# Swaps in a nanobody against the ferredoxin reductase component of 3-ketosteroid-9-alpha-monooxygenase

Target, from Actinomycetes (possibly a single domain): MVVQLDGETHTVSWPRHAKLLDVLLDRGLDAPFSCREGHCGACACTLRRGKVNMEVNDVLEQQDLDEGLILACQSRPETDSVEVTYDE

Starting nanobody, numbered sequentially rather than by an antibody scheme: EVQLVESGGGLVEAGGSLRLSCVASGLTVSTSAMAWFRQVPGQEREFVSHIWGKRGFTYYADSVKGRFTISRDNAKNAMYLQMNELKPDDTAVYYCAAAPKPPRDAQNSGNFLFWGQGTQVTVSS

Predicted complex (target, then binder):
């Protein structure tokens, strides 16, 4: 997968069962978060390519989903190729 | 230059209400990560609530959830904390805090860049 964070682009391995935030933090990336439970929106980023599943989403409404927002703390990949950005 | 100015603290009886205000200059509240922290002398600053994002996503510490409400007014460039059902354990100096974007671990006070001077809240039994 590809992630854009703080003006830099990173290529990271994202296993099908792993949450995005965990993968980013395990790589030492400075990804934003607060609750890590799907309630606060602090971990939100924009999905540019691919598809994800969110386990819990108590904060993003349909308008947010239509704009491509996902919760990094709750997302697992559905497709082999995924690209996200924090820089929007 | 960024400045955050808190107001609205005071003495209140248990069960009462207070509304805190934080007026910002030098940054835009609607585009910043904004938070309330509180501190009792001799303890670290404790997370109370935060708000950020275009839609104003909110979150609360378990100890205040259901009693406190964070909000903001973009026209006044201000953030508020409505505190209801106050308890003696809520007695603390309350701080307004800000960062230009959501920080890692936003419940950690060390990850916020700008701070107000604080306003005292005292809840008597």
């Amino acid at each position: 997968m590809v992630v854009q964070l703080d003006g830099e682009t990173h290529t990271v391995s994202w296993p099908r069962h792993a949450k995005l935030l965990d993968v980013l933090l395990d790589r030492g990336l400075d990804a934003p978060f607060s609750c890590r439970e799907g309630h606060c929106g602090a971990c939100a980023c924009t999905l540019r390519r691919g598809k994800v599943n969110m386990e819990v989403n108590d904060v993003l409404e349909q308008q947010d989903l239509d704009e491509g927002l996902i919760l990094a703390c709750q997302s697992r990949p559905e497709t082999d190729s995924v690209e996200v950005t924090y820089d929007e | 230059e960024v400045q955050l100015v808190e107001s609205g603290g005071g003495l209140v009886e248990a069960g009462g209400s207070l509304r805190l205000s934080c007026v910002a200059s030098g940054l835009t509240v609607s585009t910043s990560a904004m938070a309330w922290f509180r501190q009792v002398p001799g303890q670290e600053r404790e997370f109370v609530s935060h708000i950020w994002g275009k839609r104003g996503f909110t979150y609360y510490a378990d100890s205040v959830k259901g009693r406190f409400t964070i909000s903001r007014d973009n026209a006044k460039n201000a953030m508020y904390l409505q505190m209801n059902e106050l308890k003696p354990d809520d007695t603390a100096v309350y701080y307004c805090a800000a960062a230009p974007k959501p920080p890692r671990d936003a419940q950690n006070s060390g990850n916020f860049l700008f701070w107000g001077q604080g306003t005292q809240v005292t809840v008597s039994s």

The site consisted mostly of target loops. The binder's CDR3 ran along target residues Asp30 to Ser34, while CDR2 covered Ser34, Cys35, Cys40 to Ala42 and Val59 to Asp64. All structures and binding outcomes here were predicted by a model, not measured.

## Round 1: D105F

Binder Asp105 lay against target Phe33 and shared a backbone hydrogen bond with it. Predicted affinity after D105F stood below that of the current lead, the starting design. The new ring touched target Phe33 and Ser34, but the backbone bonds to Phe33 from binder positions 103 and 105 gave way to one from 104, suggesting that the bulk shifted the loop.

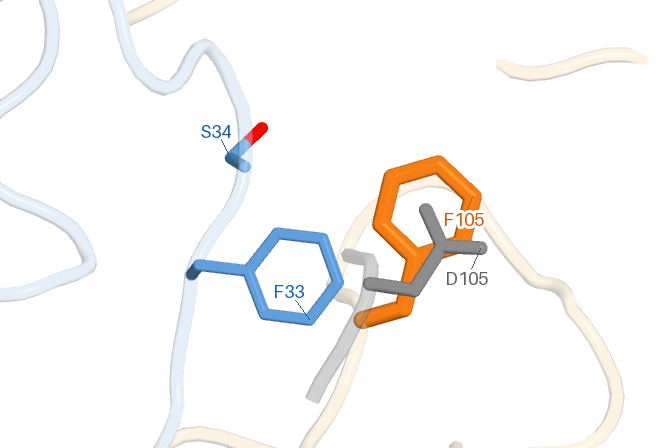
D105F beside target Phe33 and Ser34, with the old side chain gray, the new one orange and target residues blue. Here and below, any dashes link polar atoms that lie close in one sampled model; the discussion ignores those that don't recur across predictions.

## Round 2: H50M

Binder His50, in CDR2, rested against target Ser34 and hydrogen-bonded to it. Once H50M was made, the modelled interaction was undermined. Methionine only grazed target Ser34 and Ala42, probably a poor substitute for a polar ring that could pair with the serine.

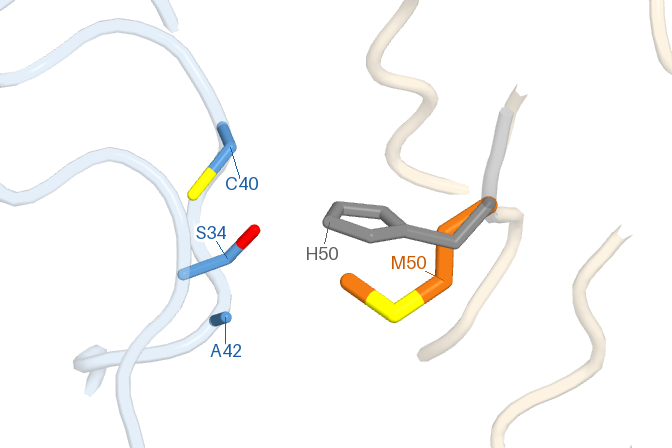
H50M with target Ser34, Cys40 and Ala42.

## Round 3: G110D

Binder Gly110, in CDR3, had no steady target contact. The predicted effect of G110D was that binding got neither stronger nor weaker, so the lead stayed. Aspartate also remained clear of the target, which presumably made its charge unimportant.

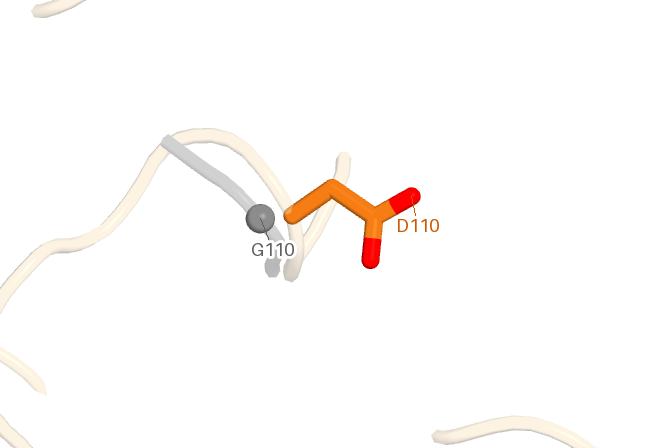
G110D, with no target residue close enough to draw.

## Round 4: R104Y

Binder Arg104 lay against target Asp30 and Phe33, forming a salt bridge with the aspartate. Following R104Y, the binder was predicted to bind about as strongly as before, and the swap was not kept. Tyrosine touched both residues plus target Leu25, so nonpolar contact may have offset the lost charge pair.

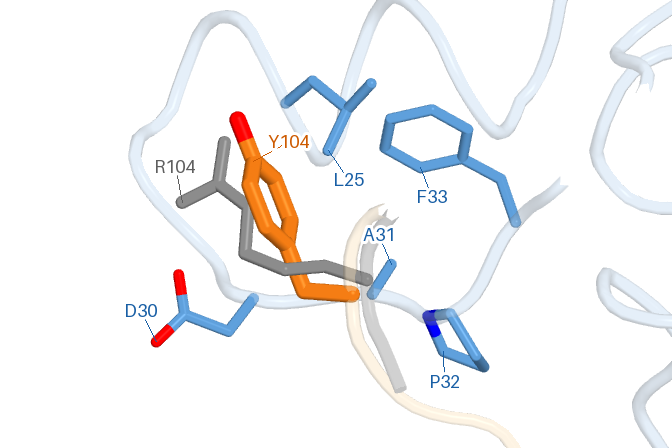
R104Y with target Leu25, Asp30 and Phe33.

## Round 5: Y59F

Binder Tyr59 covered target Cys35 and Cys40. Computed affinity after Y59F stood level with the current lead, which was retained. Phenylalanine covered the same cysteines, suggesting that the hydroxyl contributed little.

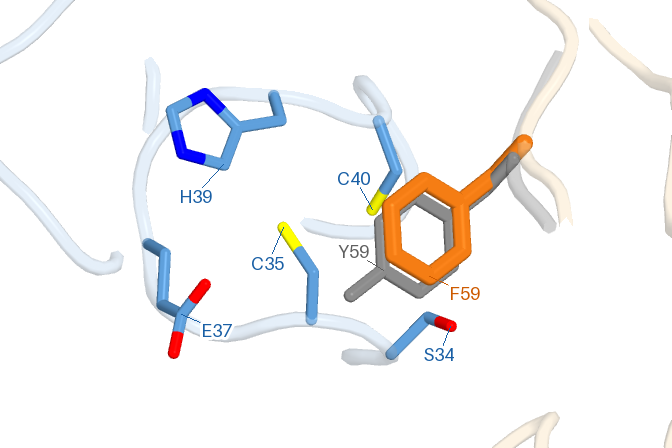
Y59F with target Cys35 and Cys40.

## Round 6: K54P, P103A and R104L

Binder Lys54 had no steady contact, Pro103 made a backbone hydrogen bond with target Phe33, and Arg104 paired with target Asp30. With all three swapped, the modelled interaction was preserved, and the lead did not change. Pro54 stayed clear and Ala103 brushed target residues 30 to 32. Leu104 touched target Asp30 and made backbone bonds with Ala31 and Phe33, perhaps compensating for the lost salt bridge and the backbone bonds lost at binder 103 and 105.

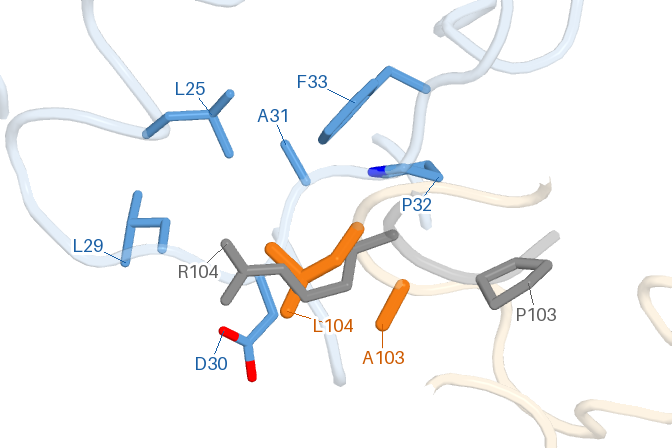
R104L and P103A along target Asp30 to Phe33.

## Round 7: W52Y, Y59Q and R104L

Binder Trp52 touched target Ala42, Tyr59 the target cysteines, and Arg104 target Asp30 and Phe33. The predicted effect of these swaps was much weaker binding. The model found no reliable placement for the binder. Since Leu104 had been tolerated in round 6, suspicion fell on the CDR2 swaps, though neither was isolated.

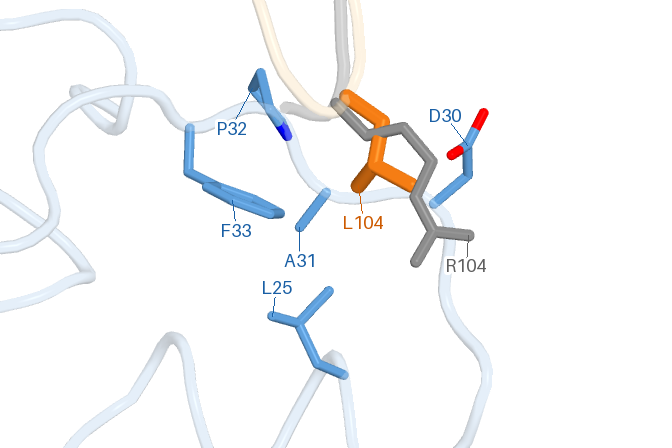
R104L near target Asp30 and Phe33, with the variant laid onto the earlier design's pose.

## Round 8: H50T

Binder His50 was the hydrogen-bond partner of target Ser34. Following H50T, the binder was expected to bind far more weakly. Its position on the target became uncertain. Threonine is polar but may have been too short to replace the ring.

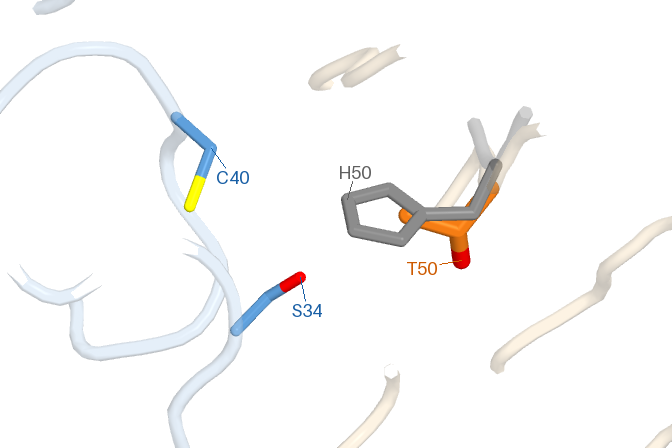
H50T with target Ser34 and Cys40.

## Round 9: F57W, P103A and R104L

Binder Phe57 lay against target Gly41, Val59 and Leu60, while Pro103 and Arg104 met target Phe33 and Asp30. Predicted affinity after these swaps stood above the current lead's, and this variant replaced it.

Trp57 kept the old contacts and extended to target Ala44 and Leu69. Ala103 and Leu104 behaved as in round 6, and binder Arg55 traded its salt bridge with target Glu61 for one with Glu67. The larger ring filling a nonpolar patch was a plausible cause, given the CDR3 pair's neutral showing alongside K54P, but F57W was never tested alone.

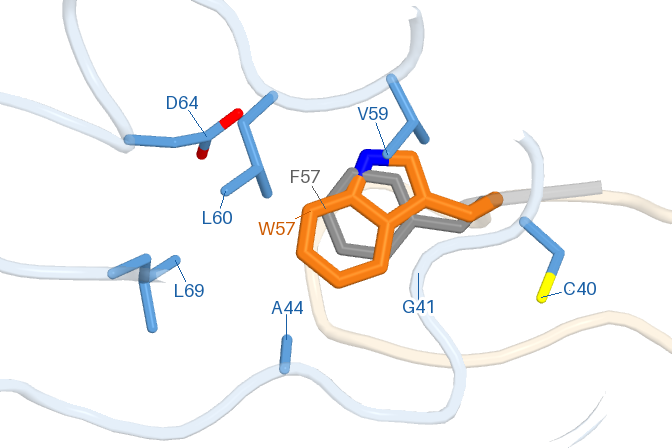
F57W with target Gly41, Ala44, Val59, Leu60 and Leu69.

## Round 10: W52V, R55F and W57M

Binder Trp52 touched target Pro32 and Ala42, Arg55 engaged target Gln63, Asp64 and Glu67, and Trp57 filled the nonpolar patch. Once the swaps were made, the computed interaction was severely undermined. No trustworthy binding geometry emerged. Losing both tryptophans may have removed too much surface, although the individual effects could not be separated.

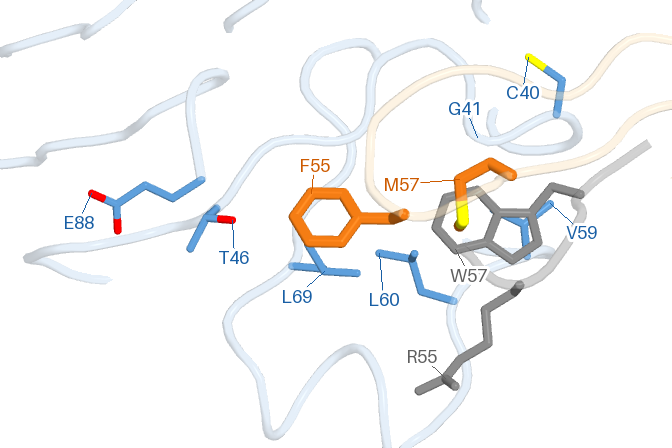
W57M and R55F near target Gly41, Val59, Leu60 and Leu69.

## Round 11: H50Y

Binder His50 still hydrogen-bonded to target Ser34. The expected effect of H50Y was much weaker binding. Tyrosine touched the serine but bonded instead to the backbone of target Ala42, and binder Trp52 lost its contacts with Pro32 and Ala42. The longer ring may have crowded its neighbor. Like methionine, it failed to keep the Ser34 bond.

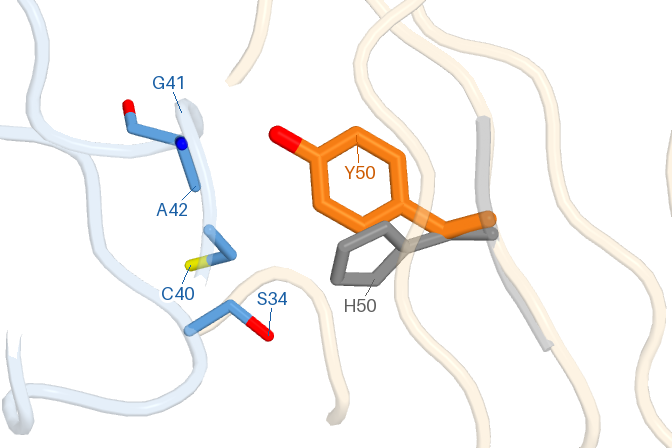
H50Y with target Ser34 and Ala42.

## Round 12: A33F

Binder Ala33, in CDR1, had no steady target contact. Following A33F, the binder was predicted to bind more strongly, and it became the current lead. The new ring made no steady contact either. However, binder His50, Tyr59 and Pro102 gained contacts with target Cys40, His39 and Pro32 respectively, while Trp52 lost Pro32 and Ala42. The benefit was probably indirect, perhaps from bracing neighboring loops.

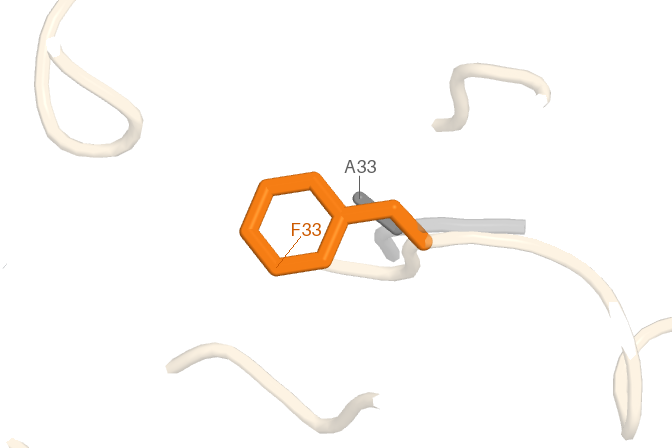
A33F, with no target residue close enough to draw.

## Round 13: D105A

Binder Asp105 now lay against target Phe33 without its original backbone bond. Computed affinity after D105A stood far below the current lead's. Alanine still touched that ring, while binder Pro102 lost target Pro32. These small changes did not explain so large a drop, though the aspartate may have helped shape CDR3.

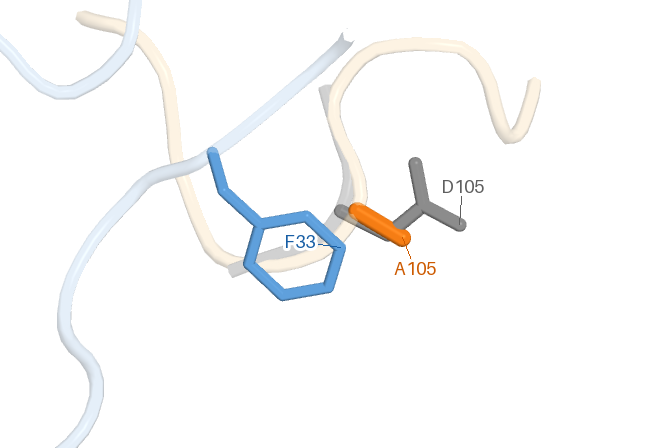
D105A with target Phe33.

## Round 14: R55Y

Binder Arg55 hydrogen-bonded to target Gln63 and formed a salt bridge with Asp64. Once R55Y was made, the modelled interaction was strengthened, and the swap was carried forward. Tyrosine gave up those partners to lie against target Leu69, and binder Trp52 settled onto target Gly41 and Ala42. Extending the nonpolar interface was apparently worth more than a charge pair that water could compete for.

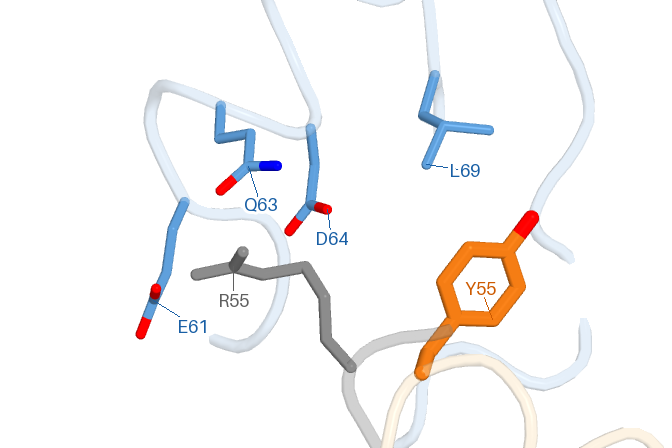
R55Y with target Gln63, Asp64 and Leu69.

## Round 15: W52H, Y55T and D105F

Binder Trp52 covered target Gly41 and Ala42, Tyr55 met target Leu69, and Asp105 met target Phe33. The predicted effect of replacing them was far weaker binding. The binder could not be placed reliably. D105F had already hurt alone, and shrinking the CDR2 rings may have added to the damage.

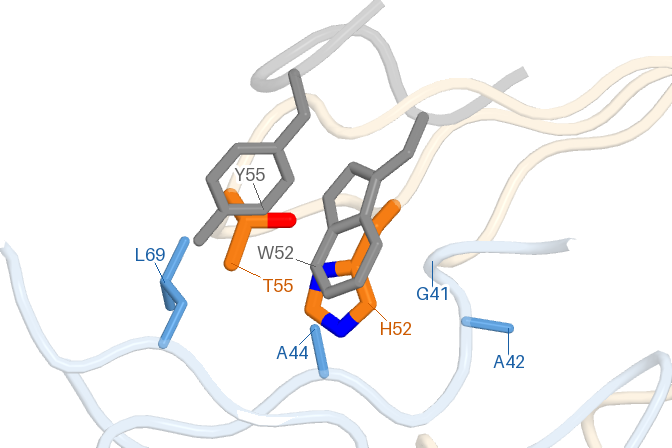
W52H and Y55T with target Gly41, Ala42 and Leu69.

## Round 16: P102N

Binder Pro102 touched target Pro32 and Ala42. Following P102N, the binder was expected to bind much more weakly. Asparagine kept Pro32 but lost Ala42, which the binder's own Phe33 now touched. A flexible, polar residue probably suited this nonpolar spot less well than proline's rigid ring.

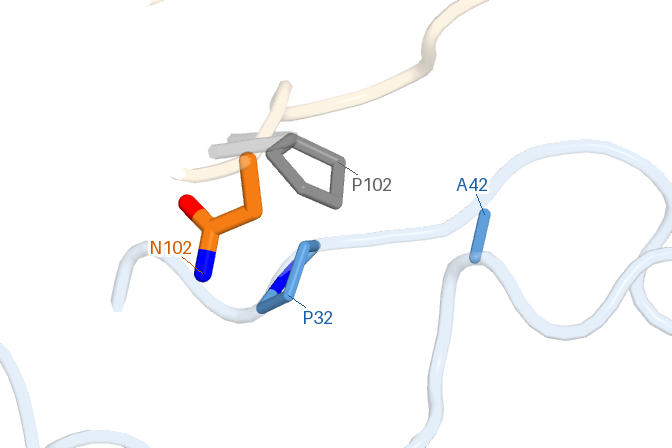
P102N with target Pro32 and Ala42.

## Round 17: D105L

Binder Asp105 sat against target Phe33. Predicted affinity after D105L stood far below the current lead's. Leucine kept that contact, but binder Pro102 again lost target Pro32. Small, medium and large nonpolar replacements had now all fared worse, hinting that the carboxylate mattered in a way the contacts did not reveal.

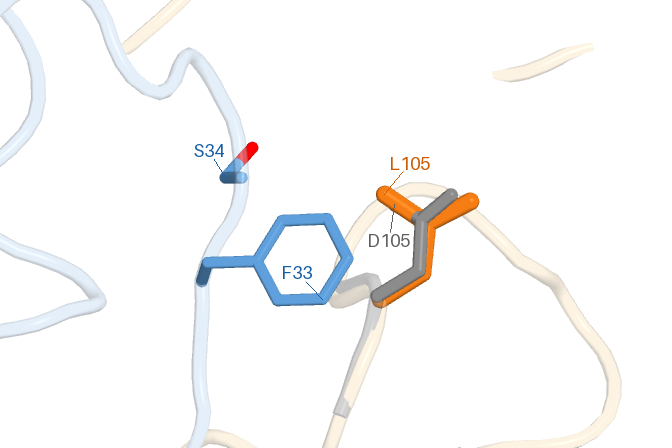
D105L with target Phe33 and Ser34.

## Round 18: A103T, D105L and Q107A

Binder Ala103 brushed target Asp30 and Pro32, Asp105 met target Phe33, and Gln107 hydrogen-bonded to target Ser34. Once all were swapped, the computed interaction was badly undermined. Thr103 only skimmed Pro32, Leu105 kept Phe33, and Ala107 lost the serine bond. D105L alone had caused a large drop, so the other swaps could not be judged.

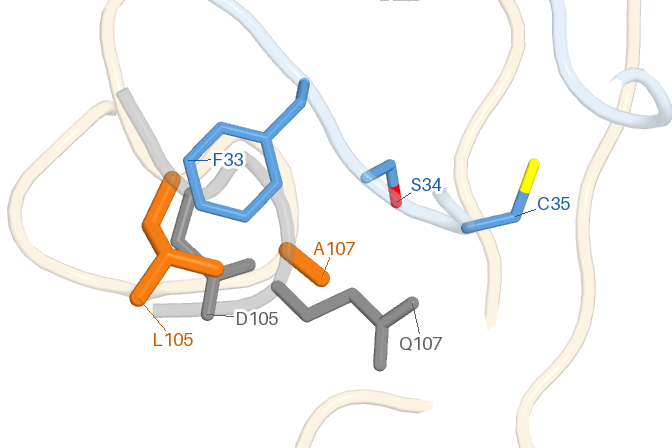
D105L and Q107A with target Phe33, Ser34 and Cys35.

## Round 19: W52V

Binder Trp52 lay across target Gly41 and Ala42. The modelled effect of W52V was much weaker binding. Valine scarcely reached either residue, and binder Pro102 lost target Pro32 and Ala42. Such small target residues probably needed a broad ring to cover them.

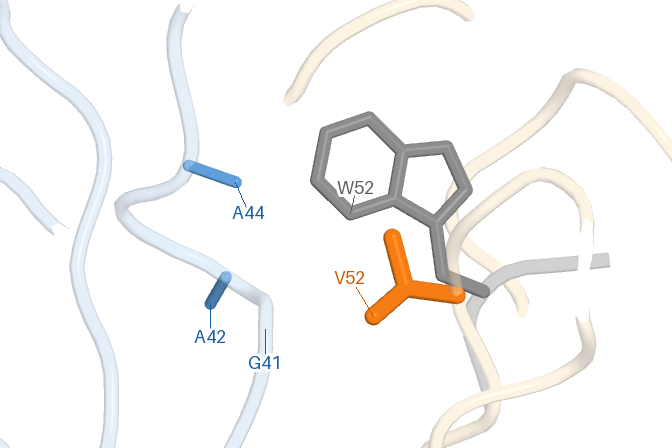
W52V with target Gly41, Ala42 and Ala44.

## The final design

The best design came from round 14 and carried A33F, R55Y, F57W, P103A and R104L. It was predicted to bind far better than the start, with a confidently modelled interface.

Final sequence: EVQLVESGGGLVEAGGSLRLSCVASGLTVSTSFMAWFRQVPGQEREFVSHIWGKYGWTYYADSVKGRFTISRDNAKNAMYLQMNELKPDDTAVYYCAAAPKPALDAQNSGNFLFWGQGTQVTVSS

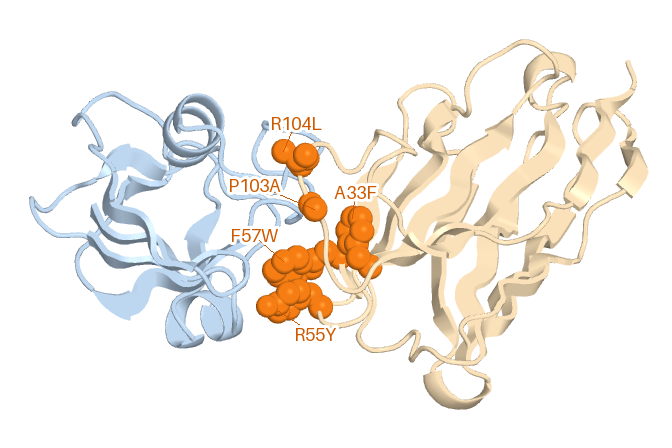
The final complex, with the target pale blue, the binder pale orange and side chains differing from the start as orange spheres.

## What this target wants from a binder

The predictions favored large CDR2 aromatics on the target's nonpolar surface: Trp52 over Gly41 and Ala42, Tyr55 against Leu69, and Trp57 spanning Gly41, Ala44, Val59, Leu60 and Leu69. Either tyrosine or phenylalanine at binder 59 covered the target cysteines, and phenylalanine at binder 33 seemed to help indirectly.

Target Ser34 was best served by binder His50, with Gln107 also bonding to it. In CDR3, the models favored Pro102 against target Pro32 and Ala42, and Asp105 beside target Phe33. Binder Leu104 and Ala106 supplied backbone bonds to the stretch from target Ala31 to Phe33, and position 104 tolerated varied side chains. Binder Lys101 paired with target Asp6 and Asp87 but was never varied.

The predictions argued against replacing binder His50, shrinking Trp52, exchanging Pro102 for a polar residue or making Asp105 nonpolar. The starting salt bridges at binder positions 55 and 104 appeared dispensable.